# Fitting a helical minibinder to the loops of a YjbQ family protein

This site on a YjbQ family protein poses a mixed chemical problem. It consists largely of loops, where proline and aromatic rings lie beside exposed backbone and charged side chains, so a binder has to cover nonpolar surface without stranding polar groups. All structures here are computed rather than measured, as is every judgment of whether a substitution helps, harms or preserves binding.

Target sequence: MKVFSKVIDIHTYGPMEFHPITNIVRKIVKENCSADGIIWLSVEGATPALLILQKGMEKAFIEYITKIIPFTTWRHGNAYAHLTSTLISTNLAIPIINSEPVLNYGEEIYLLETRPVYNHIRRILIELHCNNRSPPHPKERAFSCNMPSLI

Starting minibinder, 92 residues: QYEYFEENMTKEEARRQARRIYRAAKRKYRRAKAAGDEELAKAAEKLRGMTRSLLDMLKEADTEDFAQYKQLIDAISVEIDDMAKEVFADDQ

The predicted pose of the binder on its target:
Amino acid sequence: MKVFSKVIDIHTYGPMEFHPITNIVRKIVKENCSADGIIWLSVEGATPALLILQKGMEKAFIEYITKIIPFTTWRHGNAYAHLTSTLISTNLAIPIINSEPVLNYGEEIYLLETRPVYNHIRRILIELHCNNRSPPHPKERAFSCNMPSLI
Amino acid sequence: QYEYFEENMTKEEARRQARRIYRAAKRKYRRAKAAGDEELAKAAEKLRGMTRSLLDMLKEADTEDFAQYKQLIDAISVEIDDMAKEVFADDQ
């Protein structure tokens, strides 16, 4: 079992910015696992989130969130951000098969910045476990999902 | 409820107020740095960033989607209002 850990910094421009990190994750997996394993992502903070979402669904997802998370004139104006982060999660675990993170066709891995920030830094801890005894698996295996897990 | 943003503000009024807060936060940052008050300087810089983010969102909201984001814009305005109260607490 090979273990790799890294912290990455992402500059964010909220509110409700879907920052794609798919290519960063693919690069880390390719460099550190030539077999099967798992990659785990954890973003620091109480208000950001990590999610897999079909590319192009960002506006529809925001529209859905704003309909179900009650925004009221609270004294503490970031409740929308905490509720969004809690609903989605700050942690994401993705299987690795044949040196690729498992994603359905057209999916992106997003850091969601909920807060009204400019050039803010979010830190993501990446933990990768690679099984050096993984048996070969069928090539060109793709998962298919008709419905996103959080929509 | 708002001291800097009123509930019935037009989009243009909110944009003008956000610009005023942005400029005031910039001045406060410079004064705090000159006085060696690093905590106030950090808070002023954060307020500047939040206000810039609101200005950018108000610009994006010139599209037909403005009504979809009204709740979010209102919540952000409250957030900026709370931060401005702390940053400008000793301004009379």

The binder presents its second and third helices. Helix 2 lies along the target loop from Arg115 to Tyr118, while helix 3 crosses target Pro15, Phe71 and Tyr80. Each candidate is built from and compared with the reference, meaning the best design so far.

## 1. Q1K and S53E

The thing to know about Q1K with S53E is that the pair greatly weakens the predicted interaction. Binder Ser53, in helix 2, hydrogen-bonds to the backbone of target Gly14 and Val117, probably leaving little room for glutamate. Binder Gln1 has no steady contact, so position 53 is the likelier cause, although no reliable pose emerges to confirm it.

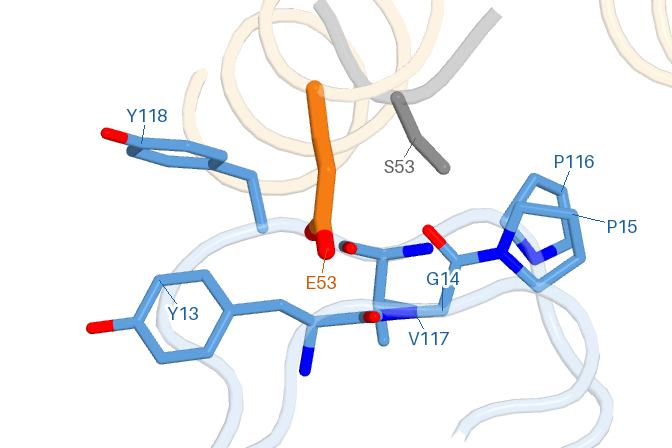
S53E laid onto the reference pose near target Gly14, Pro116 and Val117, with the old side chain gray, the new one orange and target residues blue. Each close-up shows one of several predicted models, with close polar atoms joined by dashes; a bond that most other predictions lack is treated as absent in the text.

## 2. V78I and E79I

Introducing V78I and E79I is predicted to lower binding sharply. In helix 3, Val78 rests on target Gly77, while binder Glu79 hydrogen-bonds to target Tyr80 and forms a salt bridge with Arg115. Isoleucine can supply neither polar interaction, which may explain why the candidate finds no convincing placement.

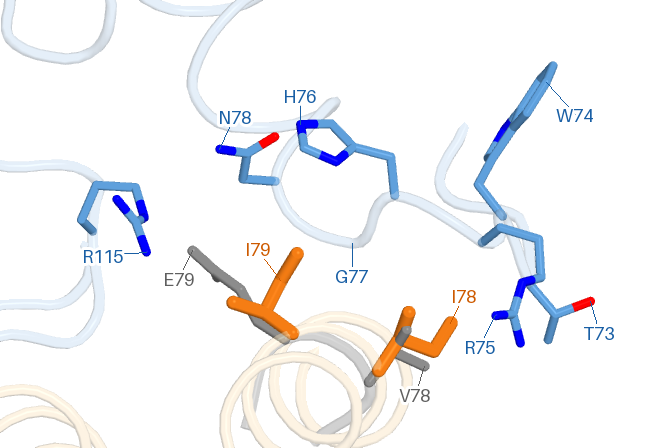
V78I and E79I laid onto the reference pose beside target Gly77, Asn78 and Arg115.

## 3. S53N, Y69Q, Q71F and L72A

If the binder is given S53N, Y69Q, Q71F and L72A, it is expected to bind far worse. Its Leu72 sits among target Pro15, Met16, Phe71 and Tyr80, and alanine would give up most of that packing. The candidate also alters the binder's backbone-binding Ser53, peripheral Tyr69, and Gln71, which leans on target Phe71. With the pose unresolved, blame cannot be divided.

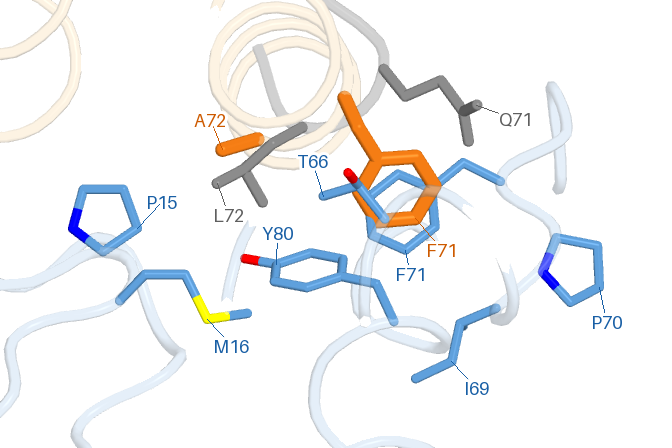
Q71F and L72A laid onto the reference pose near target Pro15, Met16, Phe71 and Tyr80.

## 4. Q17L, S53F, D65E and E79Y

With Q17L, S53F, D65E and E79Y, the modelled complex seems far more loosely bound and has no dependable geometry. Aromatic rings replace binder Ser53 and Glu79, plausibly crowding the target's loops and sacrificing the salt bridge to its Arg115. D65E keeps the charge that pairs with target Lys59, and Gln17 in helix 1 lacks steady contacts, so both are weaker suspects.

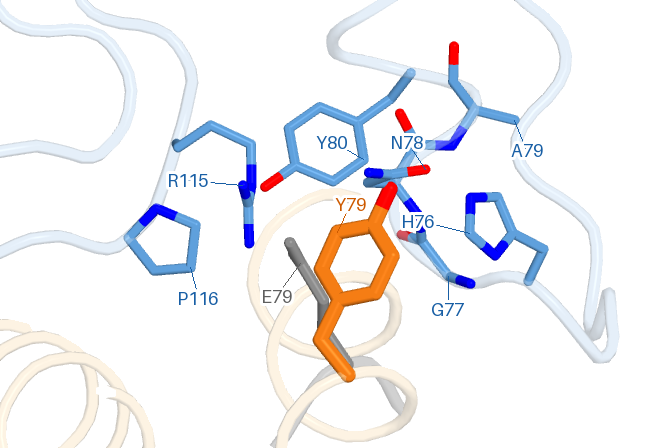
E79Y laid onto the reference pose among target Asn78, Tyr80, Arg115 and Pro116.

## 5. R52W and L72V

The main point about R52W with L72V is that the computed interaction becomes much weaker. Binder Arg52 lies against target Tyr118 and hydrogen-bonds to it, an arrangement rigid tryptophan may not reproduce. Valine at binder position 72 remains hydrophobic but has less reach toward target Met16 and Phe71. Both explanations are inferences, since the new pose is uncertain.

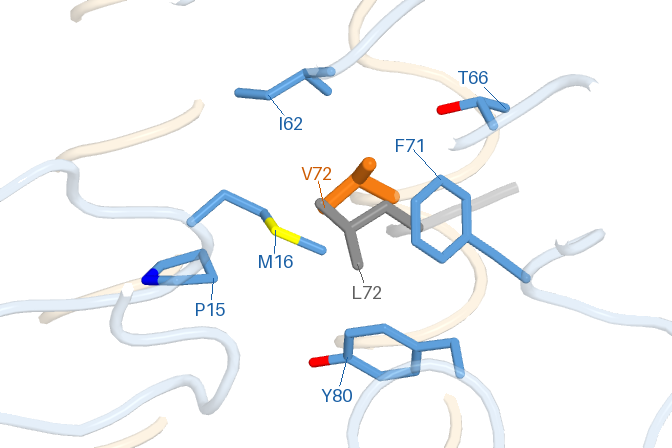
L72V with target Pro15, Met16, Phe71 and Tyr80.

## 6. G49Y and Q68H

Introducing G49Y and Q68H lowers predicted binding steeply and leaves no trustworthy pose. Binder Gly49 just brushes target Pro116, Val117 and Tyr118, and binder Gln68 grazes target Glu63 and Thr66. Glycine may be what lets helix 2 approach so closely, in which case tyrosine would wedge the surfaces apart.

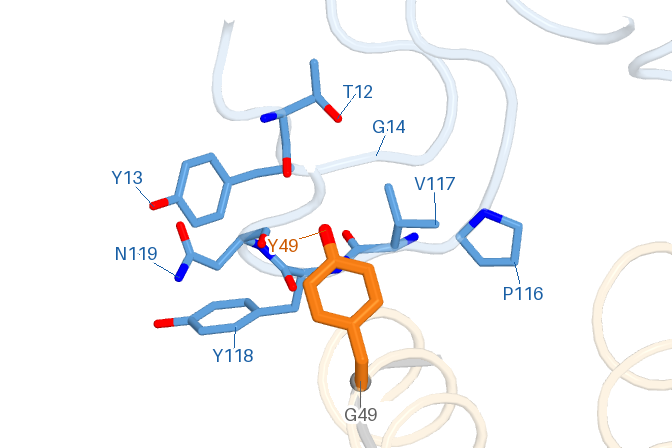
G49Y laid onto the reference pose near target Pro116, Val117 and Tyr118.

## 7. Y69F and D82Y

Given Y69F and D82Y, the binder is expected to bind about as well as before. Its Tyr69 skims target Lys59 and Ile62, whereas the phenylalanine meets target Pro116 in a different overall pose. Binder position 82, also in helix 3, makes no steady contact in either version. The rearrangement brings no clear advantage, and the starting design remains the reference.

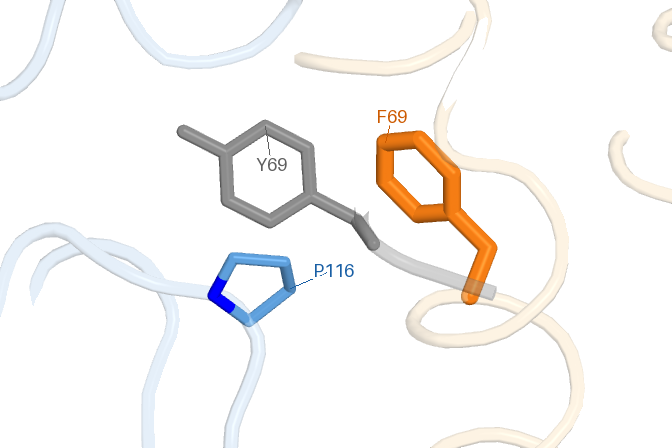
Y69F beside target Pro116, with the old binder laid onto the new pose.

## 8. R52V and E79Q

With R52V and E79Q, the predicted complex seems much looser, and its arrangement is unclear. Valine cannot keep binder Arg52's hydrogen bond to target Tyr118. Glutamine preserves the shape of binder Glu79 but removes the charge facing target Arg115. That charge may matter, although this pair does not isolate it.

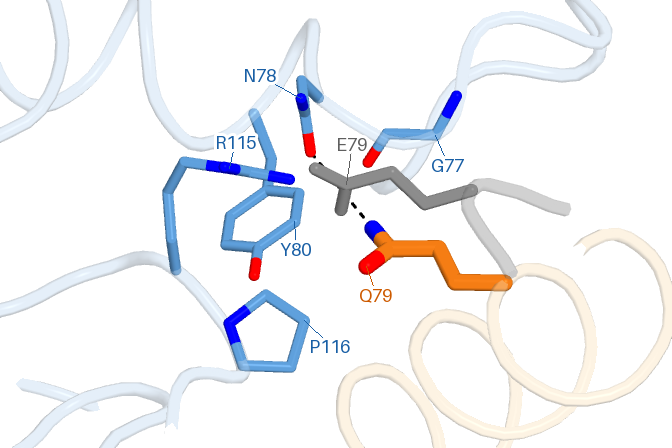
E79Q with target Gly77, Asn78, Tyr80, Arg115 and Pro116.

## 9. M50L and R52F

The thing to know about M50L with R52F is that together they weaken the modelled interaction, though less drastically than the earlier losses. Binder Met50 lightly touches target Arg115 and Pro116. Phenylalanine at binder position 52 could conceivably retain some packing against target Tyr118 while losing the hydrogen bond, but the pose is too uncertain to tell.

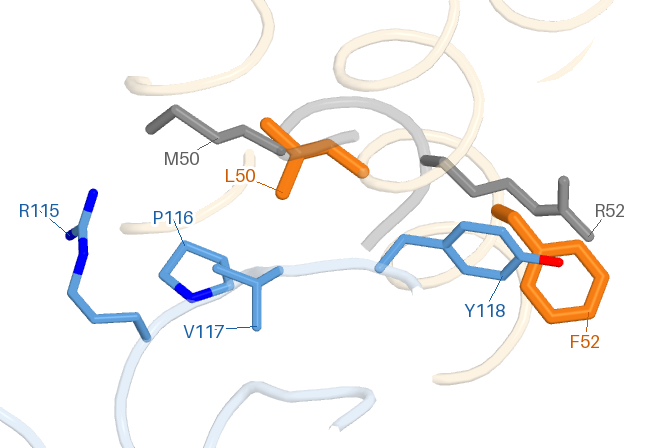
M50L and R52F along target Arg115, Pro116, Val117 and Tyr118.

## 10. R52E, D56E, Q68K and E79Y

Introducing R52E, D56E, Q68K and E79Y is computed to lower binding severely, with no settled placement. Binder Asp56 and Gln68 make only glancing contacts. The likelier costs are reversing the charge that lies against target Tyr118 and again removing the carboxylate that engages target Tyr80 and Arg115.

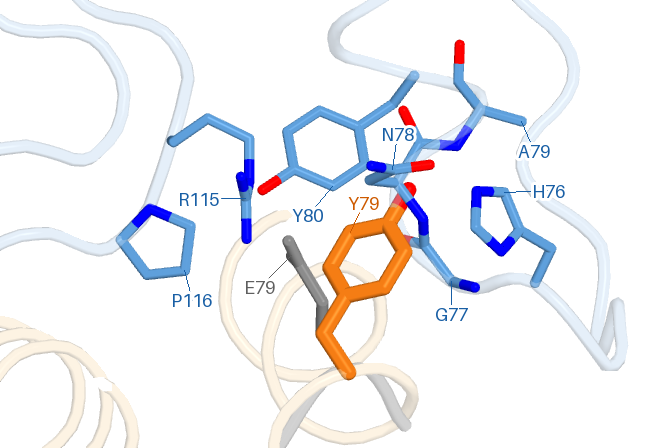
E79Y laid onto the reference pose near target Gly77, Tyr80 and Arg115.

## 11. M50K

If the binder is given M50K alone, it is predicted to bind far worse. Its Met50 only grazes target Arg115 and Pro116, so lost packing hardly explains the drop. No reliable pose results, but lysine would bring a positive charge near that arginine, making repulsion or partial burial of the charge a reasonable inference.

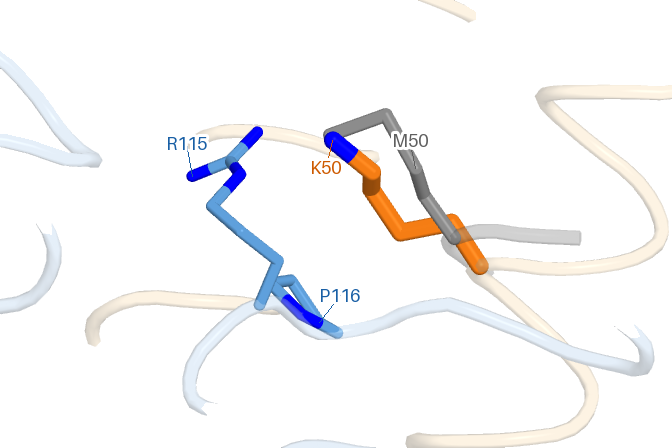
M50K beside target Arg115 and Pro116.

## 12. M57E and I76F

With M57E and I76F, the computed complex seems far more loosely bound and poorly defined. Binder Met57 and Ile76 converge on target Pro15 from the two helices, and the isoleucine also touches target Pro116. Glutamate would put charge against a nonpolar ring, while phenylalanine may overfill the space. Either could be responsible.

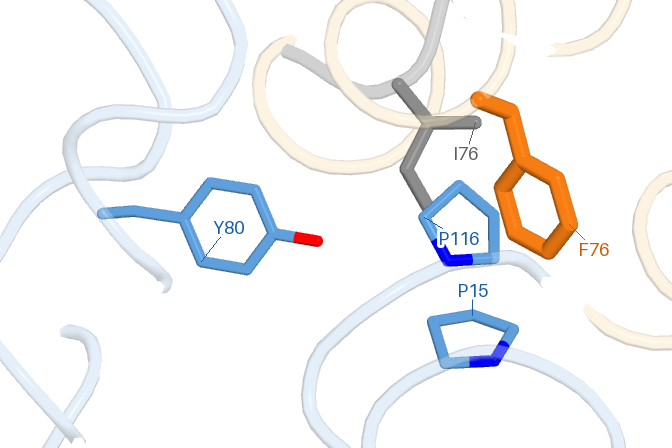
I76F with target Pro15, Tyr80 and Pro116.

## 13. Q68R, Q71L, L72N and E79D

What matters about Q68R, Q71L, L72N and E79D is that together they greatly weaken the predicted interaction, leaving no credible pose. All lie in helix 3. Asparagine brings a polar amide to binder Leu72's hydrophobic patch, and aspartate may be too short to engage both target Tyr80 and Arg115. The other substitutions, beside target Thr66 and Phe71, could also contribute.

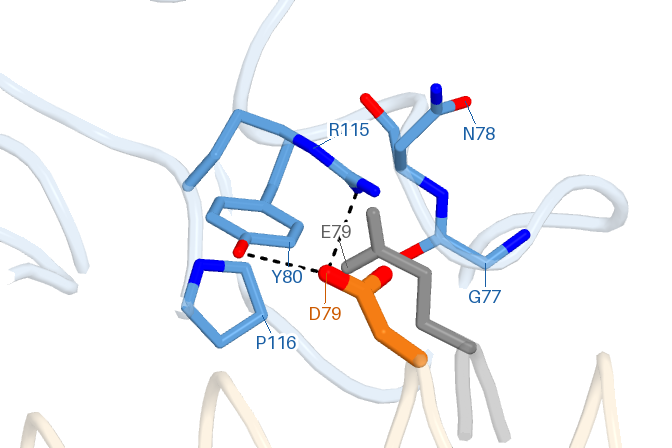
E79D with target Asn78, Tyr80, Arg115 and Pro116.

## 14. S77I

Introducing S77I is predicted to raise binding. Neither serine nor isoleucine at this helix 3 position touches the target steadily, so direct contacts do not explain the gain. Isoleucine might improve packing within the binder, but that is conjecture. This candidate becomes the reference.

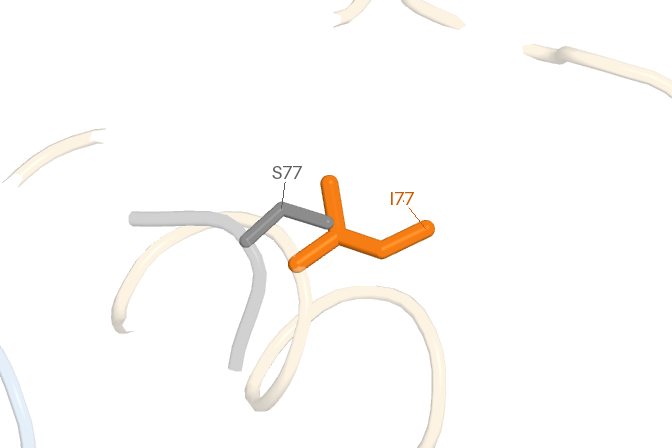
S77I, with no target residue close enough to be drawn.

## 15. S53T and A75I

If the binder is given S53T and A75I, it is expected to bind better. Its Ala75 touches target Phe71 and Tyr80, and isoleucine keeps both while reaching target Pro15 and Pro116. This wider hydrophobic coverage plausibly drives the gain, since binder Thr53 loses the serine's hydrogen bonds and merely brushes target Gly14.

The pose also shifts. Binder Met50 meets target Val117 and Tyr118, binder Glu7 meets target Trp74, and binder Lys46 escapes the like charge of target Arg115, while binder Arg52 releases target Tyr118. Both substitutions join S77I in the reference.

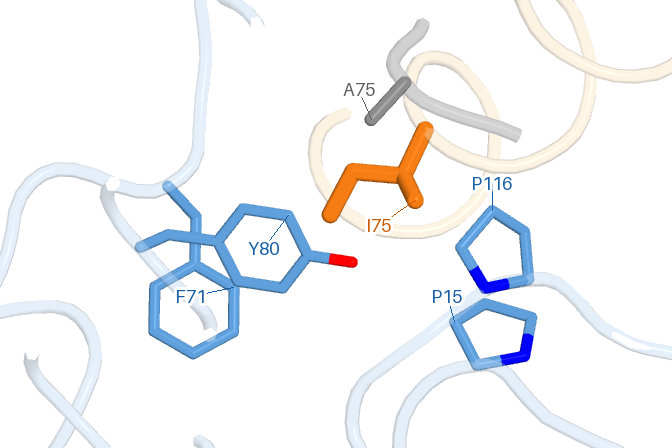
A75I among target Pro15, Phe71, Tyr80 and Pro116, with the old binder laid onto the new pose.

## 16. K11Y, K46E, D74E and I76A

With K11Y, K46E, D74E and I76A, the modelled complex seems more tightly bound. Lys46 in helix 2 rests on target Tyr118, whereas its glutamate replacement forms a salt bridge with target Arg115. Binder position 74 trades target Trp74 for Thr72, binder Ala76 keeps target Pro116 but gives up Pro15, and binder position 11 still has no steady contact.

As the pose shifts again, binder Arg52 returns to target Tyr118, and binder Thr53 settles against target Pro116 and hydrogen-bonds to the Val117 backbone. The contacts just gained by binder Glu7 and Met50 disappear. The new charge pair is an attractive explanation, but no substitution is isolated. All four are carried forward.

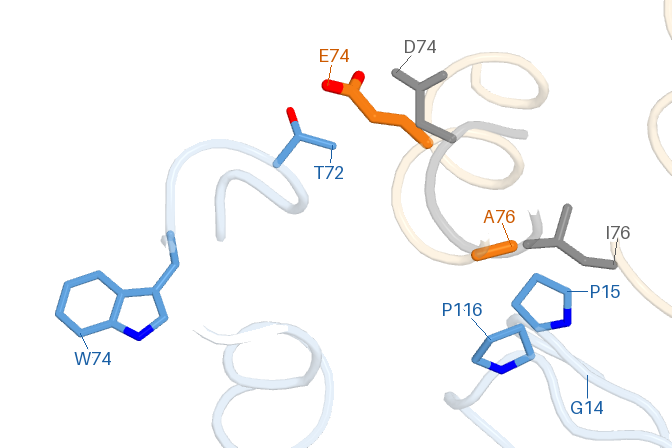
I76A and D74E with target Pro15, Thr72, Trp74 and Pro116.

## 17. M50F and E79T

The thing to know about M50F with E79T is that the pair greatly weakens the predicted interaction. Phenylalanine extends binder position 50 from target Pro116 to Pro15 and Val117. Binder Thr79, however, retains only target Pro116, losing the Tyr80 hydrogen bond, the Arg115 salt bridge and the packing against Gly77 and Asn78.

The shifted pose adds some helix 3 contacts, but it breaks binder Glu46's salt bridge and costs binder Arg52 and Thr53 their packing. Extra nonpolar contact apparently cannot replace the polar network, and neither substitution is kept.

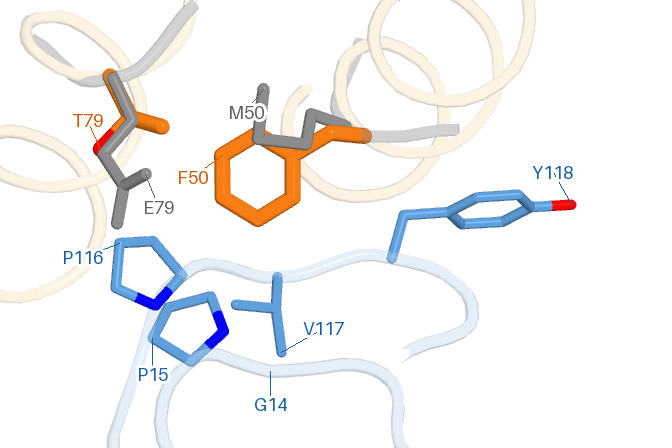
E79T and M50F near target Pro15, Pro116 and Val117, with the old binder laid onto the new pose.

## The resulting design and what the target wants

The best design is candidate 16, which carries K11Y, K46E, S53T, D74E, A75I, I76A and S77I. It is predicted to bind far better than the start, with a confidently modelled interface.

Final sequence: QYEYFEENMTYEEARRQARRIYRAAKRKYRRAKAAGDEELAKAAEELRGMTRTLLDMLKEADTEDFAQYKQLIEIAIVEIDDMAKEVFADDQ

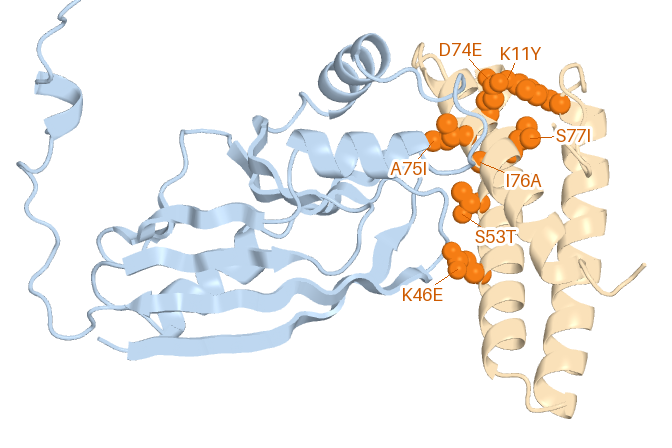
The whole final complex, with the target pale blue, the binder pale orange and side chains that differ from the start as orange spheres.

The predictions favor a hydrophobic center, with binder Leu72 and Ile75 covering target Pro15, Met16, Phe71 and Tyr80, and binder Met50, Met57 and Ala76 lying against the target's prolines. Beside it, they favor glutamates at binder positions 46 and 79 to pair with target Arg115. Every candidate replacing binder Glu79, Leu72 or Arg52 fares worse, although none tests those positions alone. Along helix 2, the preferred arrangement has arginine at 52 against target Tyr118, glycine at 49, and a small hydroxyl side chain at 53 for the target's backbone.

The clearest thing to avoid is lysine at binder position 50. Combined substitutions also argue against bulky rings at 49, 53 and 76, negative charge at 57, and a shorter or polar side chain at 72. In these models, the site accepts added bulk where there is ring surface to cover, provided the binder keeps its polar partners for target Arg115 and Tyr80.